Minibinder design against a Fusarium chromo domain-containing protein

The site on this Fusarium chromo domain-containing protein posed a mixed chemical problem. A helical stretch presented hydrophobic side chains, a long loop was crowded with acidic ones, and a neighbouring region combined aromatic rings with small polar groups. A binder had to cover the nonpolar surfaces without stranding nearby charges away from water. All structures and binding effects described here came from computational evaluation of modelled interfaces, and none was measured.

Target sequence: MLDIENYIDHFASNLTRDEGEDSDEDDFIWEGAYEVKIEHHMIQKETCQVSFRIKFKYGPETSWISAVAEELDLQKHYPSVVLNYWTKLGGRCQVTDFEKYHVYRIVSEKKRHYEIQWIGYGETDTSWEPKTKIKRICPAAIVEWKTRSMI

Starting design: MIFTLRALRRYAKYLLKEFENGEISYKALKFFYSFMQDKKENLTGGTEEGEELDEKIDQAIALLEKMIKIKEKLEKEQ

A model of the two together, with the target as the first chain:
Amino acid sequence: MLDIENYIDHFASNLTRDEGEDSDEDDFIWEGAYEVKIEHHMIQKETCQVSFRIKFKYGPETSWISAVAEELDLQKHYPSVVLNYWTKLGGRCQVTDFEKYHVYRIVSEKKRHYEIQWIGYGETDTSWEPKTKIKRICPAAIVEWKTRSMI
Amino acid sequence: MIFTLRALRRYAKYLLKEFENGEISYKALKFFYSFMQDKKENLTGGTEEGEELDEKIDQAIALLEKMIKIKEKLEKEQ
Repeated sequence: MLDIENYIDHFASNLTRDEGEDSDEDDFIWEGAYEVKIEHHMIQKETCQVSFRIKFKYGPETSWISAVAEELDLQKHYPSVVLNYWTKLGGRCQVTDFEKYHVYRIVSEKKRHYEIQWIGYGETDTSWEPKTKIKRICPAAIVEWKTRSMI
Repeated sequence: MIFTLRALRRYAKYLLKEFENGEISYKALKFFYSFMQDKKENLTGGTEEGEELDEKIDQAIALLEKMIKIKEKLEKEQ
């Protein structure tokens, strides 16, 4: 018993040793969680953006942990969680009353248009937008699309 | 979706805290063991960061094996 606990402390020390961690803090504490649920949303009317109060757990039979997640980030990792949340409330448009929509990603391409998926919406709620419009409002989506479709 | 050293340390610190508090179940430990095995199998070799991550994941798996063994002994003695 005591020898086993000392052995665990030895492995734990080597594994968790902080060697001067200076890396960017882009990792979300909820990233890769076993389960994530949205408790409620918060609206930023000036920017037409949403954040969520969420709870998550790292594994089965572990404690729930609270966090705040931006809609875009949560949709990237847990698209069904975000989309089902809005469906349950009767639709994102009705709940938010936003006048502006933000590009989530490009899903397909024609000669002069991109098919756009919007933040908070699924691939069934896309629209065809002129390429010139997307280049003006969200050129990063075009870079991402070209990278993803390089074959 | 890329498993990183930062993520590994986050999971390890969580595991240690919960194990020391006696709050982590056998089922949860078995889950984390399988989780770490899956992350090891999906590693891309050939980089210094990837090789360090592979070594640290092996350490996490060894730690989980010991924790599971302790939990098995405790449950067997009941």

The starting design was a helical minibinder of 78 residues. Its first helix touched all three regions, its second lay near target Tyr58 to Thr62, and its third ran along the target's helical stretch. Each step was compared with the incumbent, the best design up to that point.

Step 1. Arg9Lys was predicted to weaken binding. Binder Arg9, in the first helix, had only grazed target Leu15, Arg17 and Glu19, and lysine made similarly faint contacts, extending to Thr16 and Asp18. Elsewhere, binder Phe19 lost its packing against target Ile8. The charge was conserved, and these contacts did not clearly explain the setback. Arginine stayed.

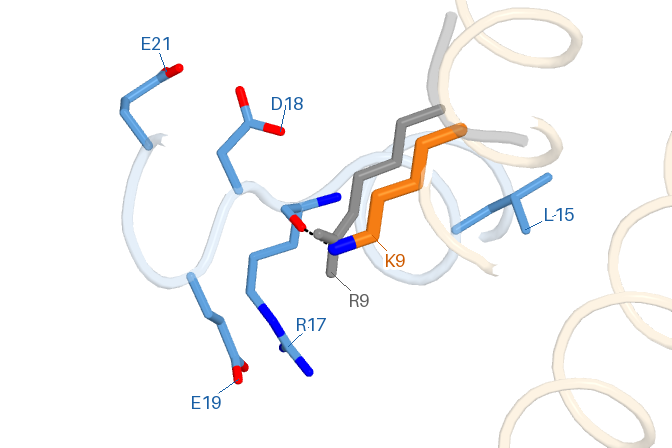
Arg9Lys beside target Leu15, Arg17, Asp18, Glu19 and Glu21, with the old side chain gray, the new one orange and target residues blue. Dashes in these pictures mark polar contacts in a single prediction; the discussion ignores those that don't recur across predictions.

Step 2. Thr4Tyr and Tyr14Leu together were predicted to be severely damaging. Binder Thr4, just ahead of the first helix, had hydrogen-bonded to target Asp27, while Tyr14, within that helix, had rested against target Tyr58 and Thr62. The variant could not be placed reliably on the target, so there were no new contacts to examine. The step could not apportion blame, and both changes were dropped.

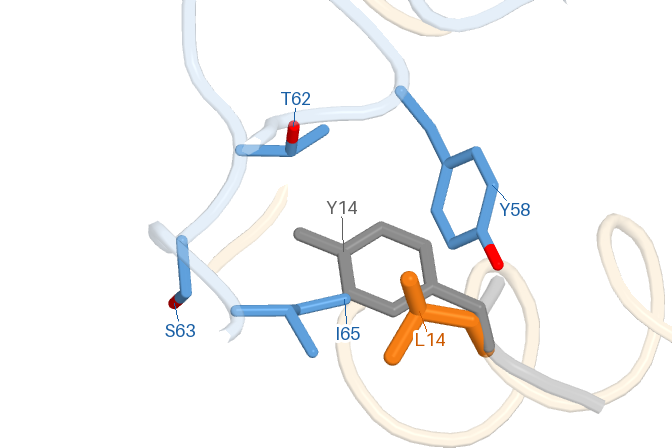
Tyr14Leu with target Tyr58, Thr62, Ser63 and Ile65.

Step 3. Arg10His was predicted to impair binding sharply, leaving no dependable model of the complex. From the first helix, binder Arg10 had lain against target Ile29 and Tyr58, near the acidic loop. Histidine is shorter and mostly uncharged at neutral pH, so it may have lacked both the reach and the electrostatic attraction of arginine. The incumbent stood.

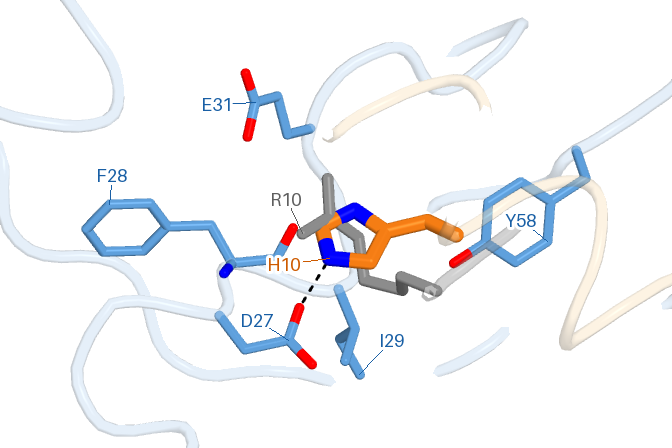
Arg10His with target Asp27, Phe28, Ile29, Glu31 and Tyr58.

Step 4. The pair Lys13Met and Phe35Val was predicted to destabilize the complex greatly. Binder Lys13, in the first helix, had contacted target Thr16, and Phe35, in the second, had just brushed target Gly32. No convincing bound arrangement emerged. Losing a positive charge or an aromatic ring that supported the binder's fold could have mattered, but neither change was tested alone. Neither was kept.

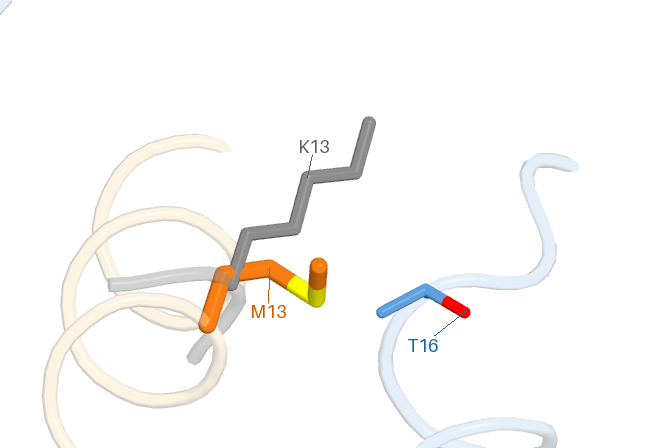
Lys13Met beside target Thr16.

Step 5. Tyr11Phe with Lys56Trp was predicted to weaken binding drastically. Binder Tyr11, in the first helix, had hydrogen-bonded to the backbone of target Gly32 and leaned on Tyr58. Lys56, in the third helix, had bonded to the backbone of target Asn14 and touched Leu15. The changes removed a hydroxyl and an amine, but with the variant's placement uncertain, their separate effects remained unknown. Both were discarded.

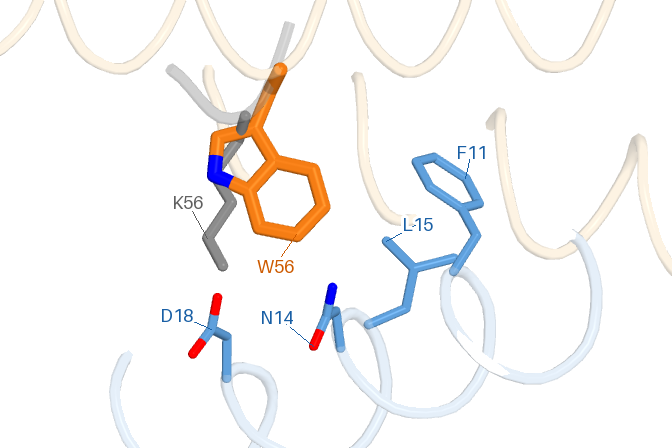
Lys56Trp with target Phe11, Asn14, Leu15 and Asp18.

Step 6. Lys56His was predicted to be tolerated, with essentially no net effect. Histidine maintained the contact with target Leu15 but gave up the hydrogen bond to the Asn14 backbone, and binder Phe19 slipped off target Ile8. The lysine's hydrogen bond therefore appeared dispensable, making its loss alone an unlikely explanation for step 5. Without a gain, the incumbent kept lysine.

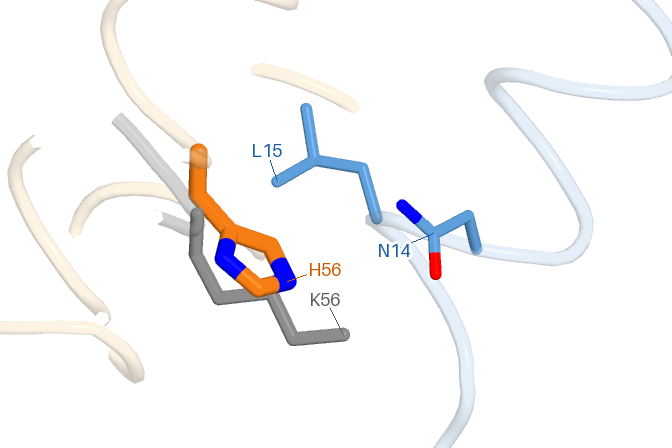
Lys56His beside target Asn14 and Leu15.

Step 7. Arg10Phe was predicted to be highly damaging. A phenyl ring might in principle have taken over the arginine's packing against target Ile29 and Tyr58, yet no credible complex was obtained. Together with the histidine result, this suggested that binder position 10 needed a long, flexible, positive side chain, which neither ring supplied. Arg10 remained.

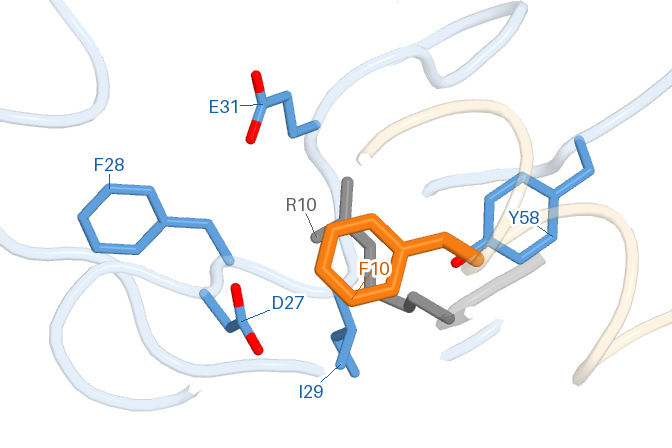
Arg10Phe with target Asp27, Phe28, Ile29, Glu31 and Tyr58.

Step 8. Ala62Arg and Leu63Lys were jointly predicted to destabilize the complex severely. These neighbours in the binder's third helix had rested on target Phe11 and Ile8, respectively, and the variant found no well-defined position. Pressing charged groups against a hydrophobic face would strip them of water with little compensation. That was a plausible cause, although it could not be pinned on either change, and the pair was rejected.

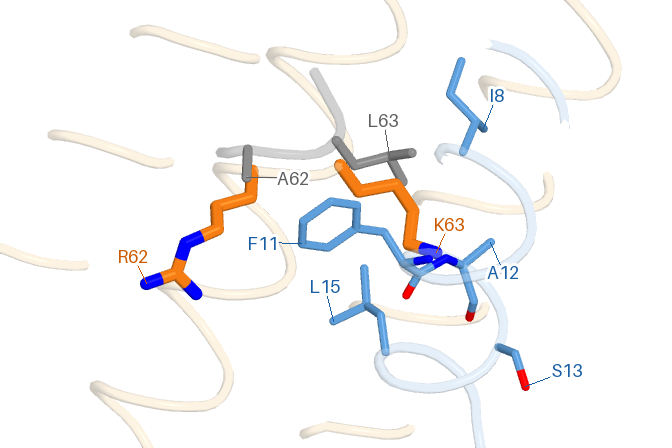
Leu63Lys and Ala62Arg, laid onto the earlier design's pose, with target Ile8, Phe11, Ala12, Ser13 and Leu15.

Step 9. Lys66Trp was predicted to impair binding heavily. Binder Lys66, farther along the third helix, had packed against target Tyr7, as lysine can do with its hydrocarbon stem while its tip stays in water. The tryptophan variant gave no trustworthy bound model. Its rigid indole may have been too bulky for this spot, or the lost charge may have mattered. Lysine was retained.

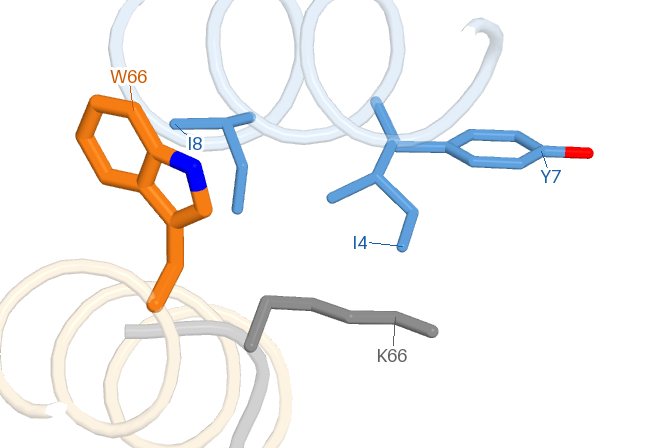
Lys66Trp with target Ile4, Tyr7 and Ile8.

Step 10. Phe19Tyr was predicted to leave binding about the same. Either ring, projecting from the binder's first helix, met target Ile8, so the added hydroxyl seemed to be accommodated. Binder Arg9 gained packing and a backbone hydrogen bond at target Leu15, binder Ala12 reached target Phe11, and binder Glu20 moved away from the like-charged target Asp9. Against that, binder Arg10 left target Tyr58. The change was not adopted.

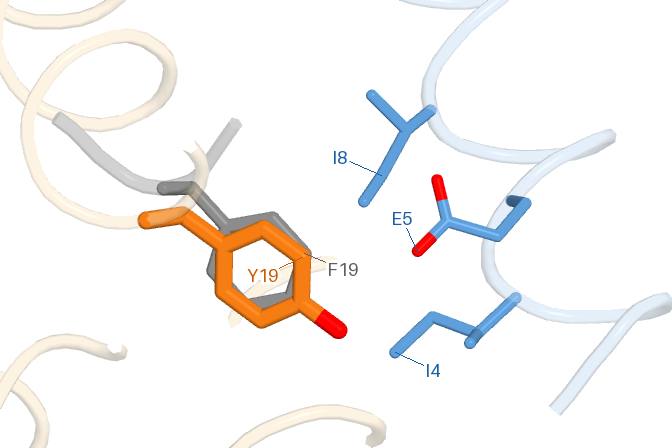
Phe19Tyr with target Ile4, Glu5 and Ile8.

Step 11. Leu8Met was predicted to weaken binding greatly, and the variant's position on the target was unresolved. Binder Leu8, in the first helix, had made no consistent contact with the target, so the interface offered no explanation. The branched leucine may have helped to hold the binder's own helices in place. It was left unchanged.

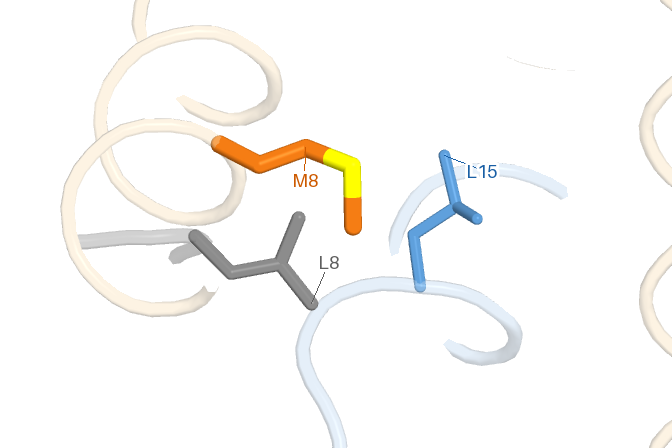
Leu8Met near target Leu15.

Step 12. Tyr11Trp combined with Ser25Val was predicted to be very damaging. Binder Ser25, in the loop between the first two helices, had touched and hydrogen-bonded to target Glu61, a bond that valine's side chain cannot make. Tryptophan put a larger ring where binder Tyr11 had met target Gly32 and Tyr58. Either change could have been responsible for the absence of a reliable complex, and neither went forward.

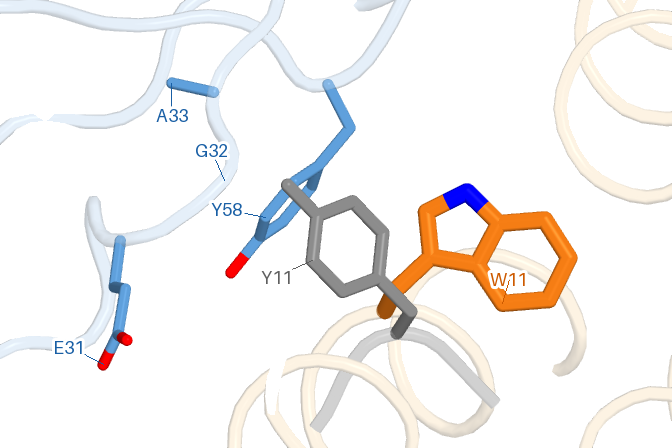
Tyr11Trp with target Glu31, Gly32, Ala33 and Tyr58.

Step 13. Ala7Lys and Ala62Gln together were predicted to be tolerated, without improving on the incumbent. Binder Ala7, in the first helix, had scarcely reached target Asp27, whereas lysine formed a salt bridge with Glu31. Gln62 preserved the contact with target Phe11, while binder Phe19 lost Ile8. The salt bridge may have been worth little so close to water, or other effects may have offset it. Both alanines stayed.

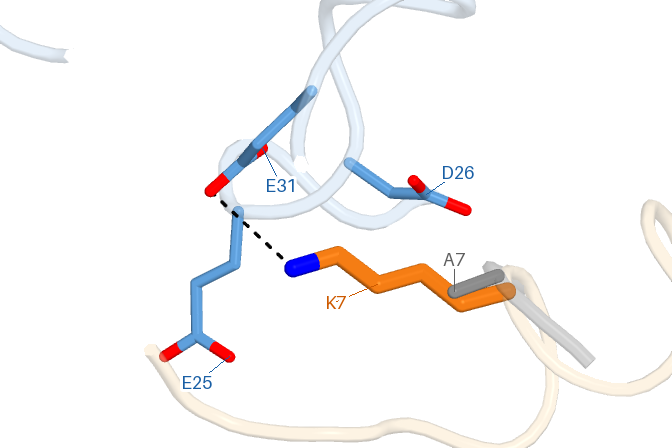
Ala7Lys with target Glu25, Asp26 and Glu31.

Step 14. Tyr11Arg with Leu16Ile was predicted to strengthen binding. Binder Arg11 kept the tyrosine's contacts with target Tyr58 and the Gly32 backbone, and added a hydrogen bond to the backbone of Glu31. Its guanidinium group is well suited to donating to backbone carbonyls in acidic surroundings. Along the same helix, Ile16 met target Ile8, where leucine had met Ala12. Binder Arg10 exchanged its Tyr58 contact for a salt bridge with target Asp27, binder Ala12 shifted from target Leu15 to Phe11, and Arg9 settled on Leu15, while binder Lys13 left target Thr16. The helix appeared to have reseated, though neither change could be credited alone. This variant became the incumbent.

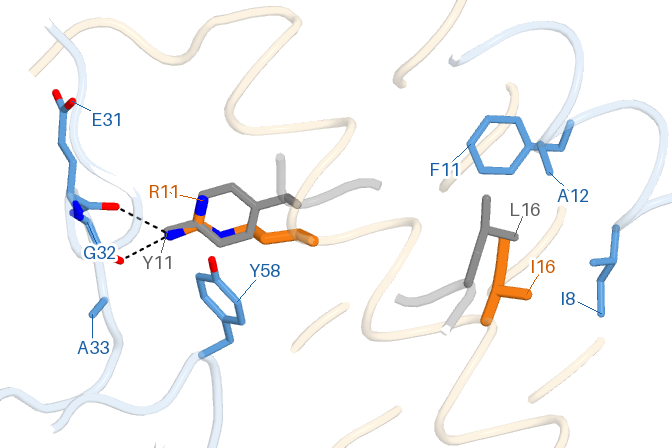
Tyr11Arg and Leu16Ile with target Ile8, Phe11, Ala12, Glu31, Gly32, Ala33 and Tyr58.

Step 15. Glu52Asp was predicted to make no appreciable difference to binding. In the incumbent, binder Glu52 on the third helix sat close to the like-charged target Asp18. The shorter aspartate withdrew from it and made no lasting target contact, which suggested that the repulsion had been mild. Glutamate was kept.

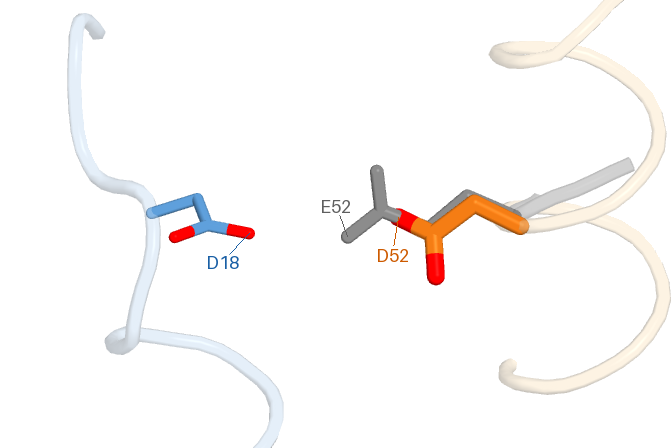
Glu52Asp near target Asp18.

Step 16. Ala7Met was predicted to stabilize the complex. Where alanine had only skimmed target Asp27, methionine packed against Glu31. Binder Met1 also came to rest on target Gly32, and binder Tyr14 and Glu18 gained hydrogen bonds to target Thr62 and Ser63, respectively, although binder Arg6 lost its packing on Asp27. Nonpolar coverage of Glu31 may have suited this position better than the charge pairing of step 13, but that step had a different background and a second change. Met7 joined the incumbent.

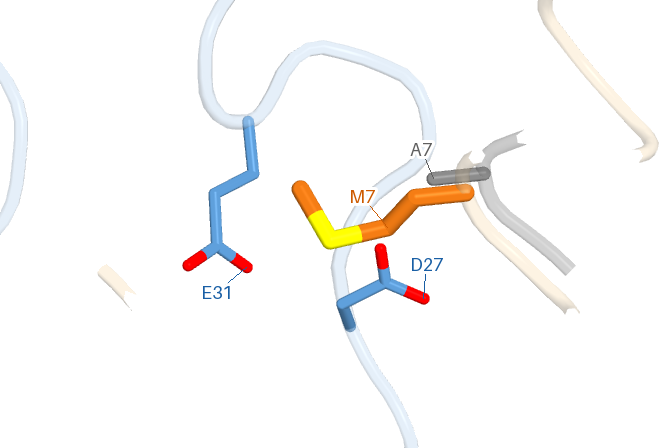
Ala7Met with target Asp27 and Glu31.

Step 17. Tyr14Leu, on its own, was predicted to be tolerated, with little net change. Leucine still covered target Tyr58 and Thr62, but lost the Ile65 contact and the hydrogen bonds to Thr62 and the Ser63 backbone. Binder Arg10 regained target Tyr58, and binder Glu20 touched target Ile8. Packing thus seemed sufficient at position 14. This cast suspicion on Thr4Tyr in step 2, though the incumbent had since changed. Tyrosine stayed.

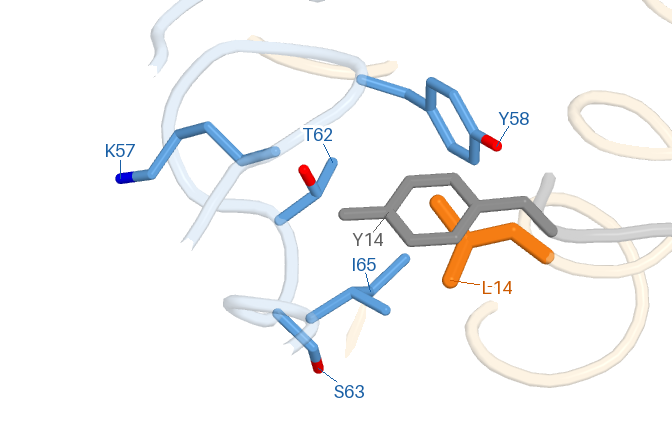
Tyr14Leu with target Lys57, Tyr58, Thr62, Ser63 and Ile65.

Step 18. Glu20Arg was predicted to be neutral for binding. Binder Glu20, at the end of the first helix, had lightly touched target Ile8, and arginine formed salt bridges with target Glu5 and Asp9. Such pairs at an exposed rim compete with water, which may explain why they brought no advantage. The incumbent was unchanged.

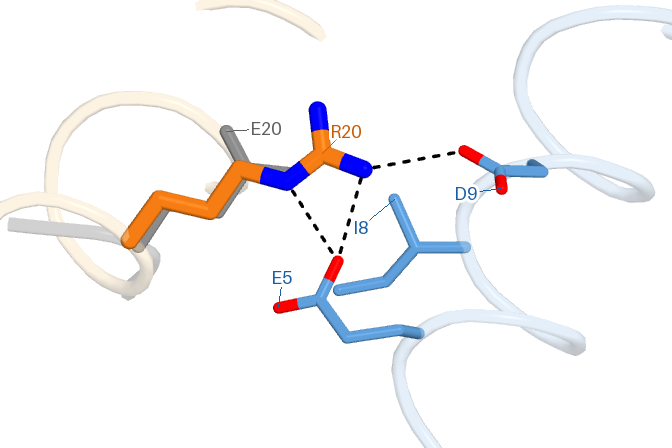
Glu20Arg with target Glu5, Ile8 and Asp9.

The best design overall came from step 16 and carried Ala7Met, Tyr11Arg and Leu16Ile. It was predicted to bind far better than the starting design, with a confidently modelled interface.

Final design: MIFTLRMLRRRAKYLIKEFENGEISYKALKFFYSFMQDKKENLTGGTEEGEELDEKIDQAIALLEKMIKIKEKLEKEQ

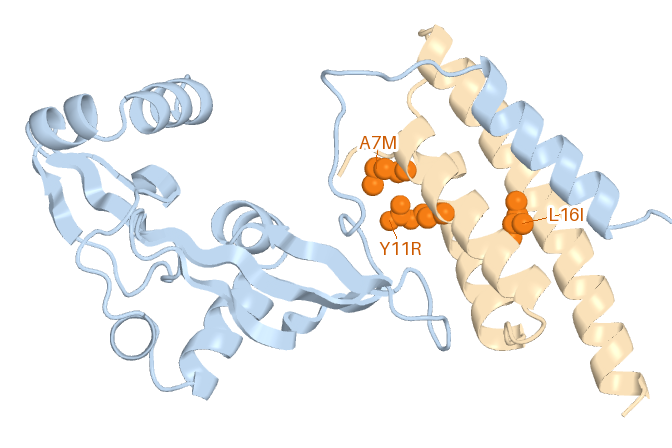
The whole final complex, with the target pale blue, the binder pale orange and the side chains that differ from the start as orange spheres.

The predictions favored mainly nonpolar coverage of the target's helical face. Binder Ile16, Phe19, Leu63, Met67 and Ile70, together with Lys66, covered target Ile4, Tyr7, Ile8 and Phe11. On the other side, binder Tyr14, Phe31 and Phe32 lay over the region from target Tyr58 to Thr62, with Ser25 bonding to Glu61 and Glu18 to Ser63. Position 14 accepted tyrosine or leucine, position 19 phenylalanine or tyrosine, and position 56 lysine or histidine.

At the acidic loop, the models favored long, flexible side chains that also packed. Binder Arg10 paired with target Asp27 while lying on Ile29, Arg11 bonded to the backbone of Glu31 and Gly32 while lying on Tyr58, and Met7 covered Glu31. Binder Arg6 and Arg9 added salt bridges with target Asp22 and Glu19.

The predictions argued against rings at binder position 10, tryptophan at 66, paired positive charges at 62 and 63, and even the conservative changes Leu8Met and Arg9Lys. Adding peripheral salt bridges or relieving a nearby like charge brought no computed gain. The favored changes were those that came with new packing and hydrogen bonding along the binder's first helix.